The target is a Nudix hydrolase domain-containing protein from Bacillaceae, and the sequence used here may be just one domain of it. The binding site combines an exposed strand edge with a neighboring helix rich in aromatic side chains. The binder is a 75-residue miniprotein.

Target sequence: MKEYVVGLIFDNNMEHVLMLKRAKEPYGDLYNGVGGKIEPTESPKEAMIRETEEEIGLTPEFFTKTNHLLSLTLPTSVQLEVFYSILNVDKETLIFEKETREGILEWLSIKEDNLLDASNSLIAGDGNIAYFTQFALNLENK

Starting binder sequence: MREKVRIYFEDGYVYFIVDGKVIKFPSKEALKYLSPKYAGIILLLLAFNKNKEKAKVEIEDEEFLEKLRKYLEER

In silico complex, binder last:
Amino acid sequence: MKEYVVGLIFDNNMEHVLMLKRAKEPYGDLYNGVGGKIEPTESPKEAMIRETEEEIGLTPEFFTKTNHLLSLTLPTSVQLEVFYSILNVDKETLIFEKETREGILEWLSIKEDNLLDASNSLIAGDGNIAYFTQFALNLENK
Amino acid sequence: MREKVRIYFEDGYVYFIVDGKVIKFPSKEALKYLSPKYAGIILLLLAFNKNKEKAKVEIEDEEFLEKLRKYLEER
């Protein structure tokens, strides 16, 4: 069983999502959420928190919430635990390095960058990110 | 013990597993019973099925669980 987390990090008004443009295959040059493999000793939420700190440098106090959105199980023995987080400050006040070991961090506008379009070819996951983003917006009444 | 809604798509049907019971809809009819809030989950499952991948989603959503329970009580 391969178990992974992926996180959608929203700005405080849920108009943007912080995305990682991966440097390496299999998703080279595509935007994805922050995430990675769940280690045997941690819960999915602990893994999400760890991956967020490792890849972005943000700890839980930067968010009003970090919620589990859904568990997705594929027949190929892959399990994906999806989370979303909402910043508690204006994203323009954050200072962090855009270039990371995993790729380049960028804020994408949900509207202007077409994040809700499942056919958006710049986004990894074959449209999954669009569905996850819409679901999180719906839960938050946006 | 937390209650989860399990959702999957198989052979033209959407299945919801609630309280050990199975609710089965043709995919067209499943959309009839969903609020816009949850329609994205069905669209996600249909997208996987179009790519010939049978996926399963689990959520912990008390409001949705109660909606499905009311459906079972009315049927």

All structures and binding changes described here are computed predictions, not measurements.

In the starting design, binder helix 2 lies against target Y131, F132, F135, N138 and L139 and reaches across to L72 and L74. Binder strand 4 pairs with the target strand at S71 and T73, while its V57 and I59 rest on target L70. Each variant makes one change to the parent, the best design up to that point.

E58I alters a residue in binder strand 4 whose backbone hydrogen-bonds to that of target S71. The change is predicted to weaken binding, and no reliable bound structure emerges. Isoleucine can make the same backbone bond, so the cost may come from replacing a charged side chain with a hydrophobic one.

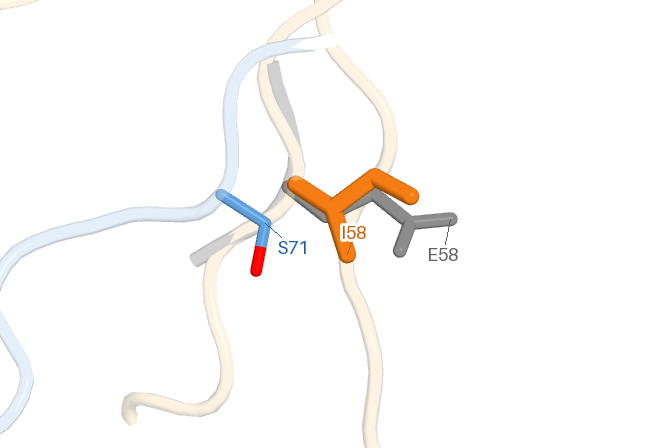
E58I beside target S71, with the old side chain in gray, the new one in orange and target residues in blue. Here and below, any dashes link polar atoms that lie close in one sampled model; a bond that most other predictions lack is treated as absent in the text.

A55Y enlarges a binder loop residue that only grazes target L72, T73 and L74. This variant is a poorer predicted binder. Its placement on the target is uncertain, but a tyrosine ring may be too bulky so close to the paired strands.

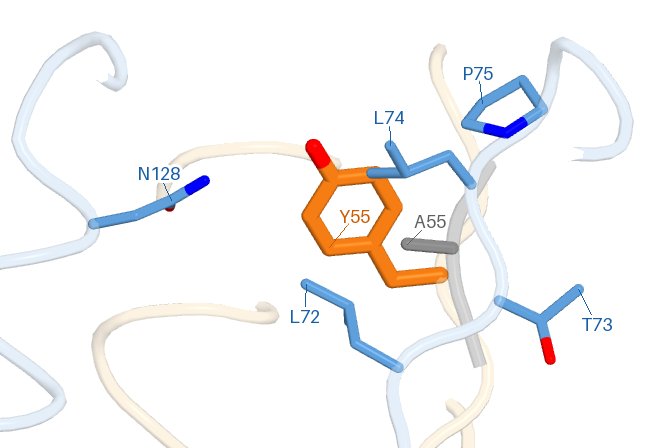
A55Y with target L72, T73, L74, P75 and N128.

Y38E replaces a tyrosine in binder helix 2 that rests against target F135. Binding is predicted to diminish, and the complex cannot be modelled with confidence. Glutamate probably suits this spot badly because it offers a charge where the phenylalanine had an aromatic partner.

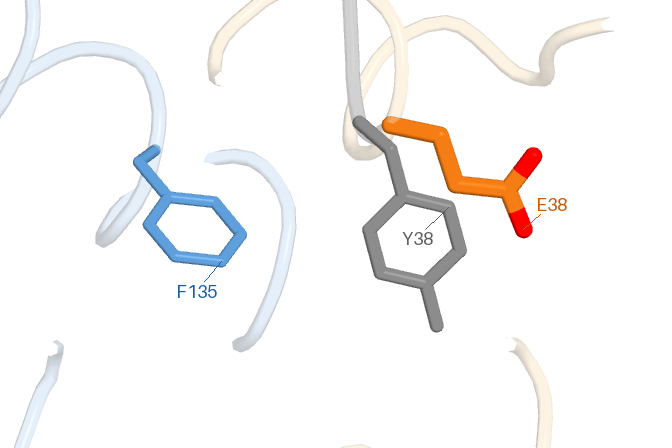
Y38E with target F135.

In helix 2, K37R exchanges a lysine that lies against target N138 and L139 and hydrogen-bonds to N138 through its backbone. Predicted binding is essentially unchanged, so the parent stays. Arginine keeps all these contacts, as befits another long, positively charged side chain.

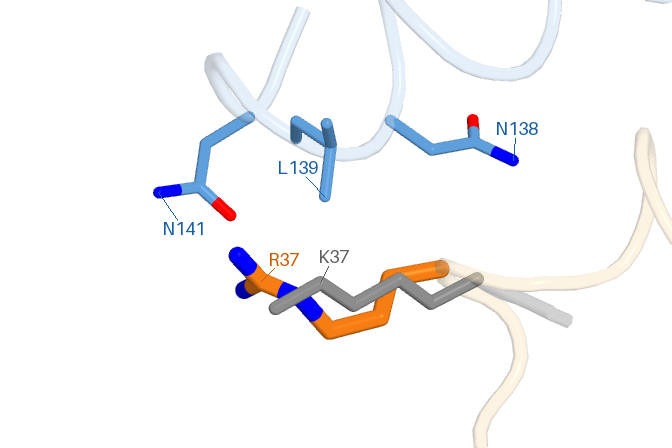
K37R with target N138, L139 and N141.

K37D puts a short acid in place of the same lysine, next to target N138 and L139. The variant is expected to be a weaker binder and has no dependable docked structure. Set beside arginine, this suggests that the position needs length, positive charge or both.

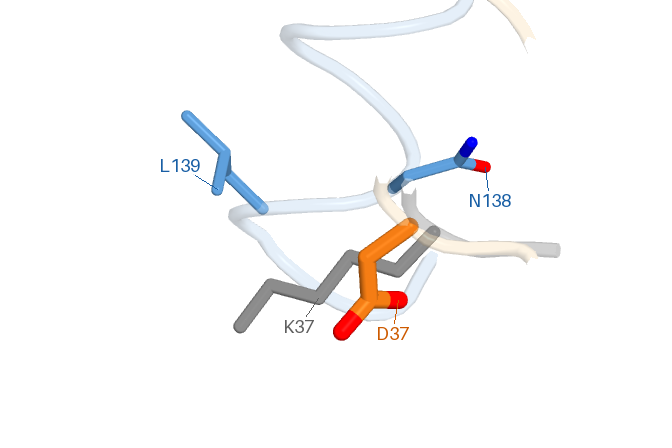
K37D with target N138 and L139.

Farther along helix 2, N51K changes an asparagine that has no consistent contact with the target. It is predicted to boost binding and becomes the new parent. The lysine just reaches target D126, while binder K37 loses its hydrogen bond to N138. Attraction between the new positive charge and the aspartate is a plausible cause, although no salt bridge forms in this model.

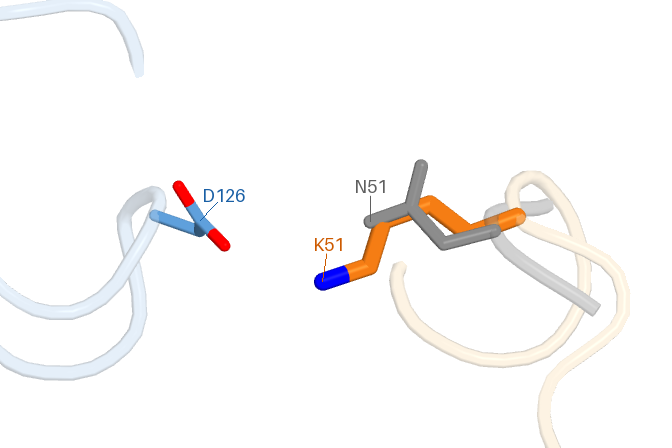
N51K with target D126.

E58F places an aromatic ring on the residue paired with target S71. Relative to the N51K parent, it is predicted to weaken binding. The backbone bond survives, the ring leans on S71, and both the K37 bond to target N138 and the V57 contact with target L70 return. These added contacts do not explain the decline, but the isoleucine result also suggests that hydrophobic side chains are unwelcome here.

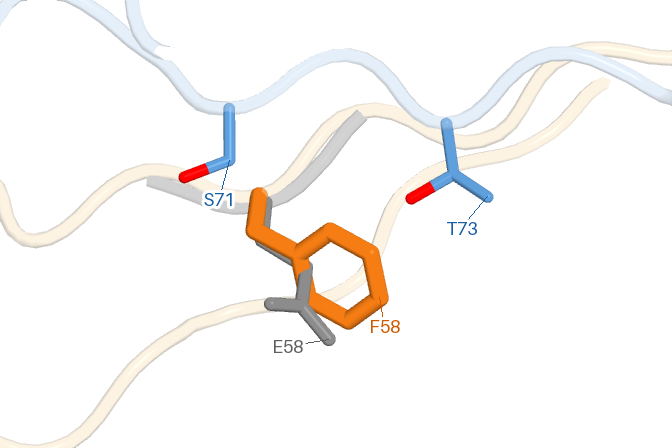
E58F with target S71 and T73.

E53P changes a binder loop residue at the fringe of the interface, in light contact with target P75. The result is a far poorer predicted binder. Proline brushes P75 much as glutamate did, so the contacts offer no explanation. Its ring restricts the backbone and may distort the loop leading into strand 4.

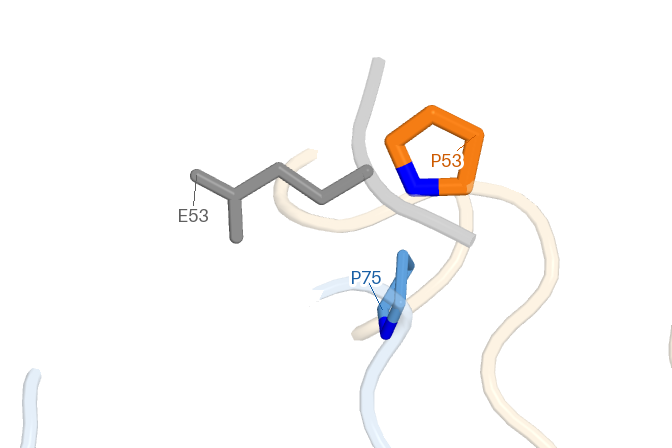
E53P with target P75.

E58D shortens the acidic side chain opposite target S71 by one carbon. It is predicted to strengthen binding, and the parent now carries N51K and E58D. The backbone bond to S71 holds, and the K37 bond to target N138 and the V57 contact with target L70 are restored. Both also returned with phenylalanine, so they cannot alone account for the gain. A compact, charged residue may simply fit best beside this polar part of the strand.

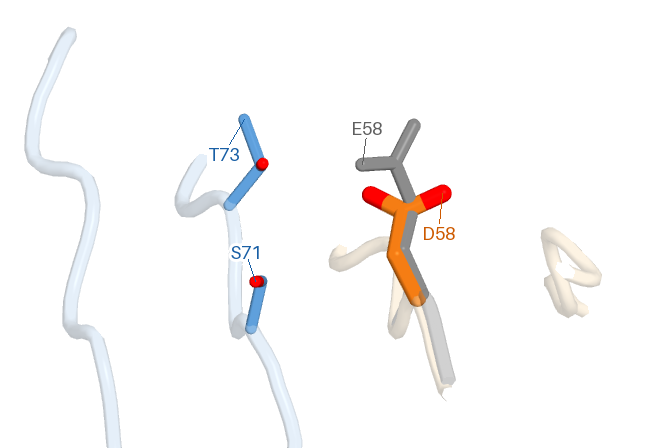
E58D with target S71 and T73.

L43P introduces proline into helix 2, where leucine sits against target Y131. The change makes little difference to predicted binding and is not kept. Proline still touches Y131, while binder Y38 picks up target L139 and binder I59 loses target L70. The full leucine side chain appears to be dispensable.

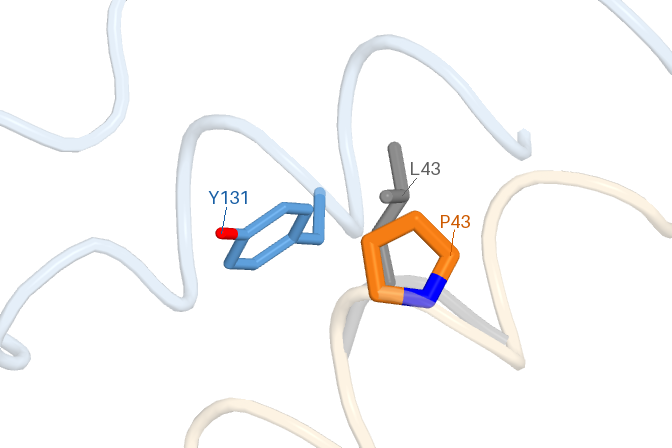
L43P with target Y131.

I59L moves the branch point of a strand 4 side chain that, in this parent, contacts target L70. The variant is expected to bind about as well as the parent, which is retained. Leucine touches both L70 and F135, suggesting that either aliphatic shape serves this hydrophobic patch.

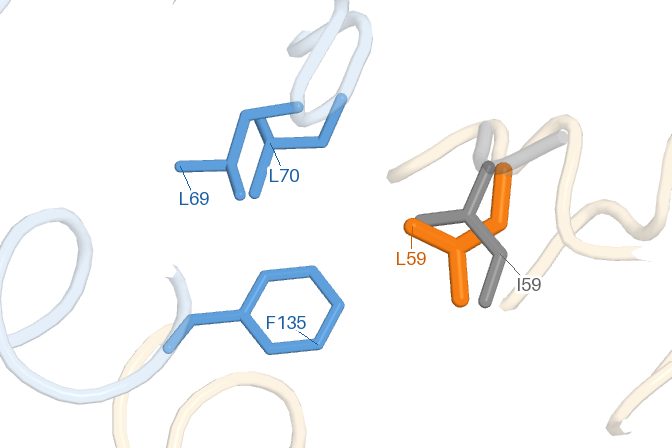
I59L with target L69, L70 and F135.

G40P replaces a glycine in helix 2 that makes only slight contact with target Y131. This variant is expected to be a much stronger binder and takes over as parent. The proline ring nestles against target Y131, Q134 and F135, and binder K51 now forms a salt bridge with target D126. Proline often disrupts helices, but here it probably fills space that glycine left empty and may help seat the whole helix.

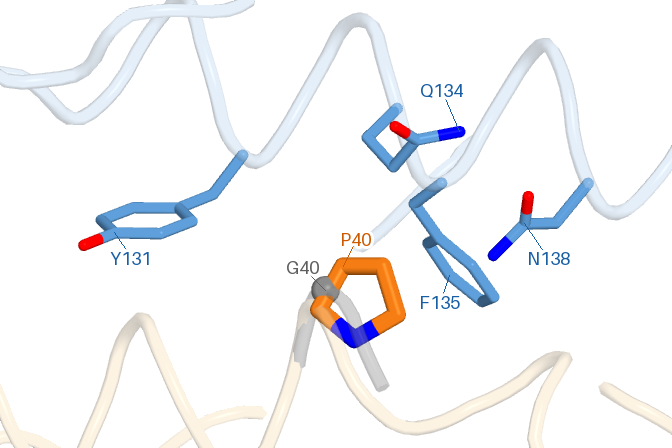
G40P with target Y131, Q134, F135 and N138.

K54I substitutes a hydrophobic residue for a binder loop lysine that skims target T73 and P75. Predicted binding holds steady, and the change is not adopted. Isoleucine only brushes P75, binder E53 settles against that same residue, and the K51 salt bridge to target D126 disappears. Either these shifts offset each other or neither matters much.

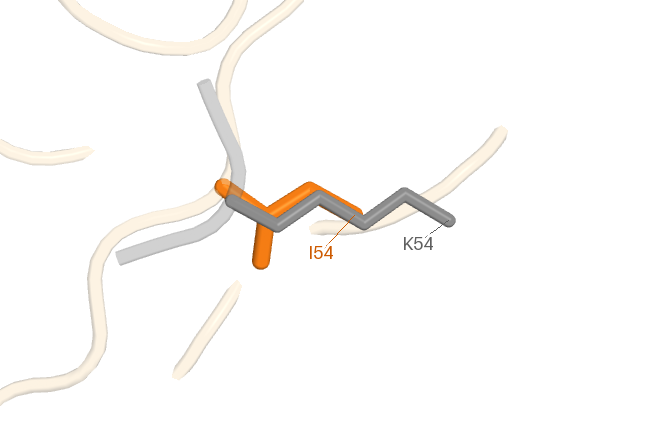
K54I, with no target residue near enough to be drawn.

A55Y is now made in the parent carrying G40P, N51K and E58D, where the alanine still makes only faint contact with target L72, T73 and L74. It is predicted to diminish binding, as it did in the starting design. Tyrosine presses on L72, L74 and P75, but binder L44 loses target F132 and binder F48 loses target L74. The large ring seems to gain its contacts by displacing helix 2.

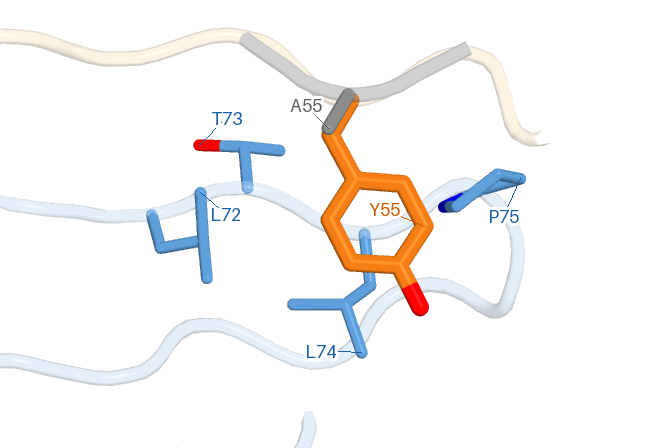
A55Y with target L72, T73, L74 and P75.

A55P puts a smaller ring at the same position, in place of the alanine near target L72, T73 and L74. It is neither a better nor a poorer predicted binder, and the parent stands. Proline rests on L72 without costing contacts elsewhere, consistent with a space that admits small residues but not tyrosine.

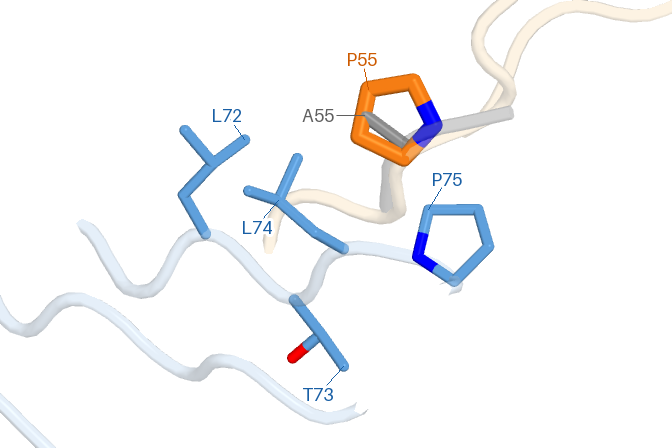
A55P with target L72, T73, L74 and P75.

L43N swaps the helix 2 leucine beside target Y131 for a polar residue of similar size. Binding is predicted to stay about the same, so leucine remains. Asparagine keeps the Y131 contact, and binder A47 joins it there. Together with the proline result, this points to a tolerant position.

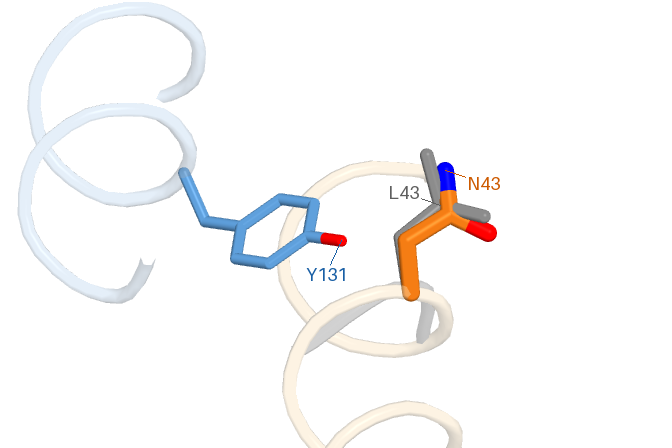
L43N with target Y131.

The best design overall combines G40P, N51K and E58D. It is a far better predicted binder than the starting design, and its interface is modelled with confidence.

Final binder sequence: MREKVRIYFEDGYVYFIVDGKVIKFPSKEALKYLSPKYAPIILLLLAFNKKKEKAKVDIEDEEFLEKLRKYLEER

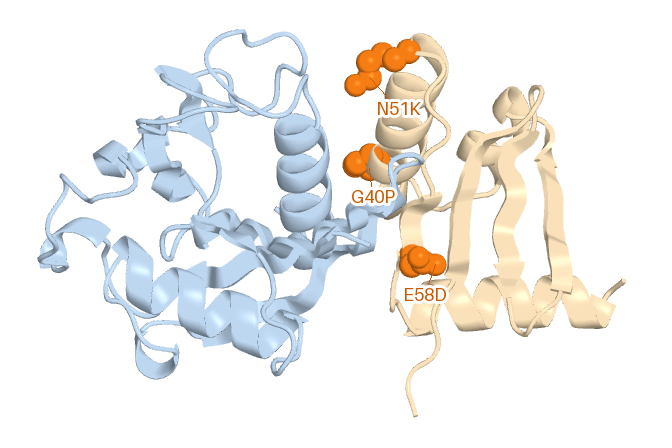
The final complex, with the target in pale blue, the binder in pale orange and the side chains that differ from the start as orange spheres.

The predictions favor a binder that covers the target's aromatic helix with nonpolar side chains while pairing with its exposed strand. Proline at binder position 40, against target Y131, Q134 and F135, gives the largest predicted gain, and an aromatic residue at 38 appears to suit F135. Binder I41 also covers F135, L44 meets N128, Y131 and F132, and F48 meets L72, L74 and N128, although these three positions were never varied. At the ends of this helix, the favored residues are lysine or arginine at 37, against target N138 and L139, and lysine at 51, near target D126.

Along the strand, binder K56 and D58 make backbone hydrogen bonds to target T73 and S71, with aspartate the preferred side chain at 58. Binder V57 and either isoleucine or leucine at 59 cover target L70. Position 55 should stay compact, whereas 43 and 54 tolerate the substitutions tried. The predictions argue against aspartate at 37, glutamate at 38, proline at 53, tyrosine at 55 and hydrophobic residues at 58, even where such a change adds contacts.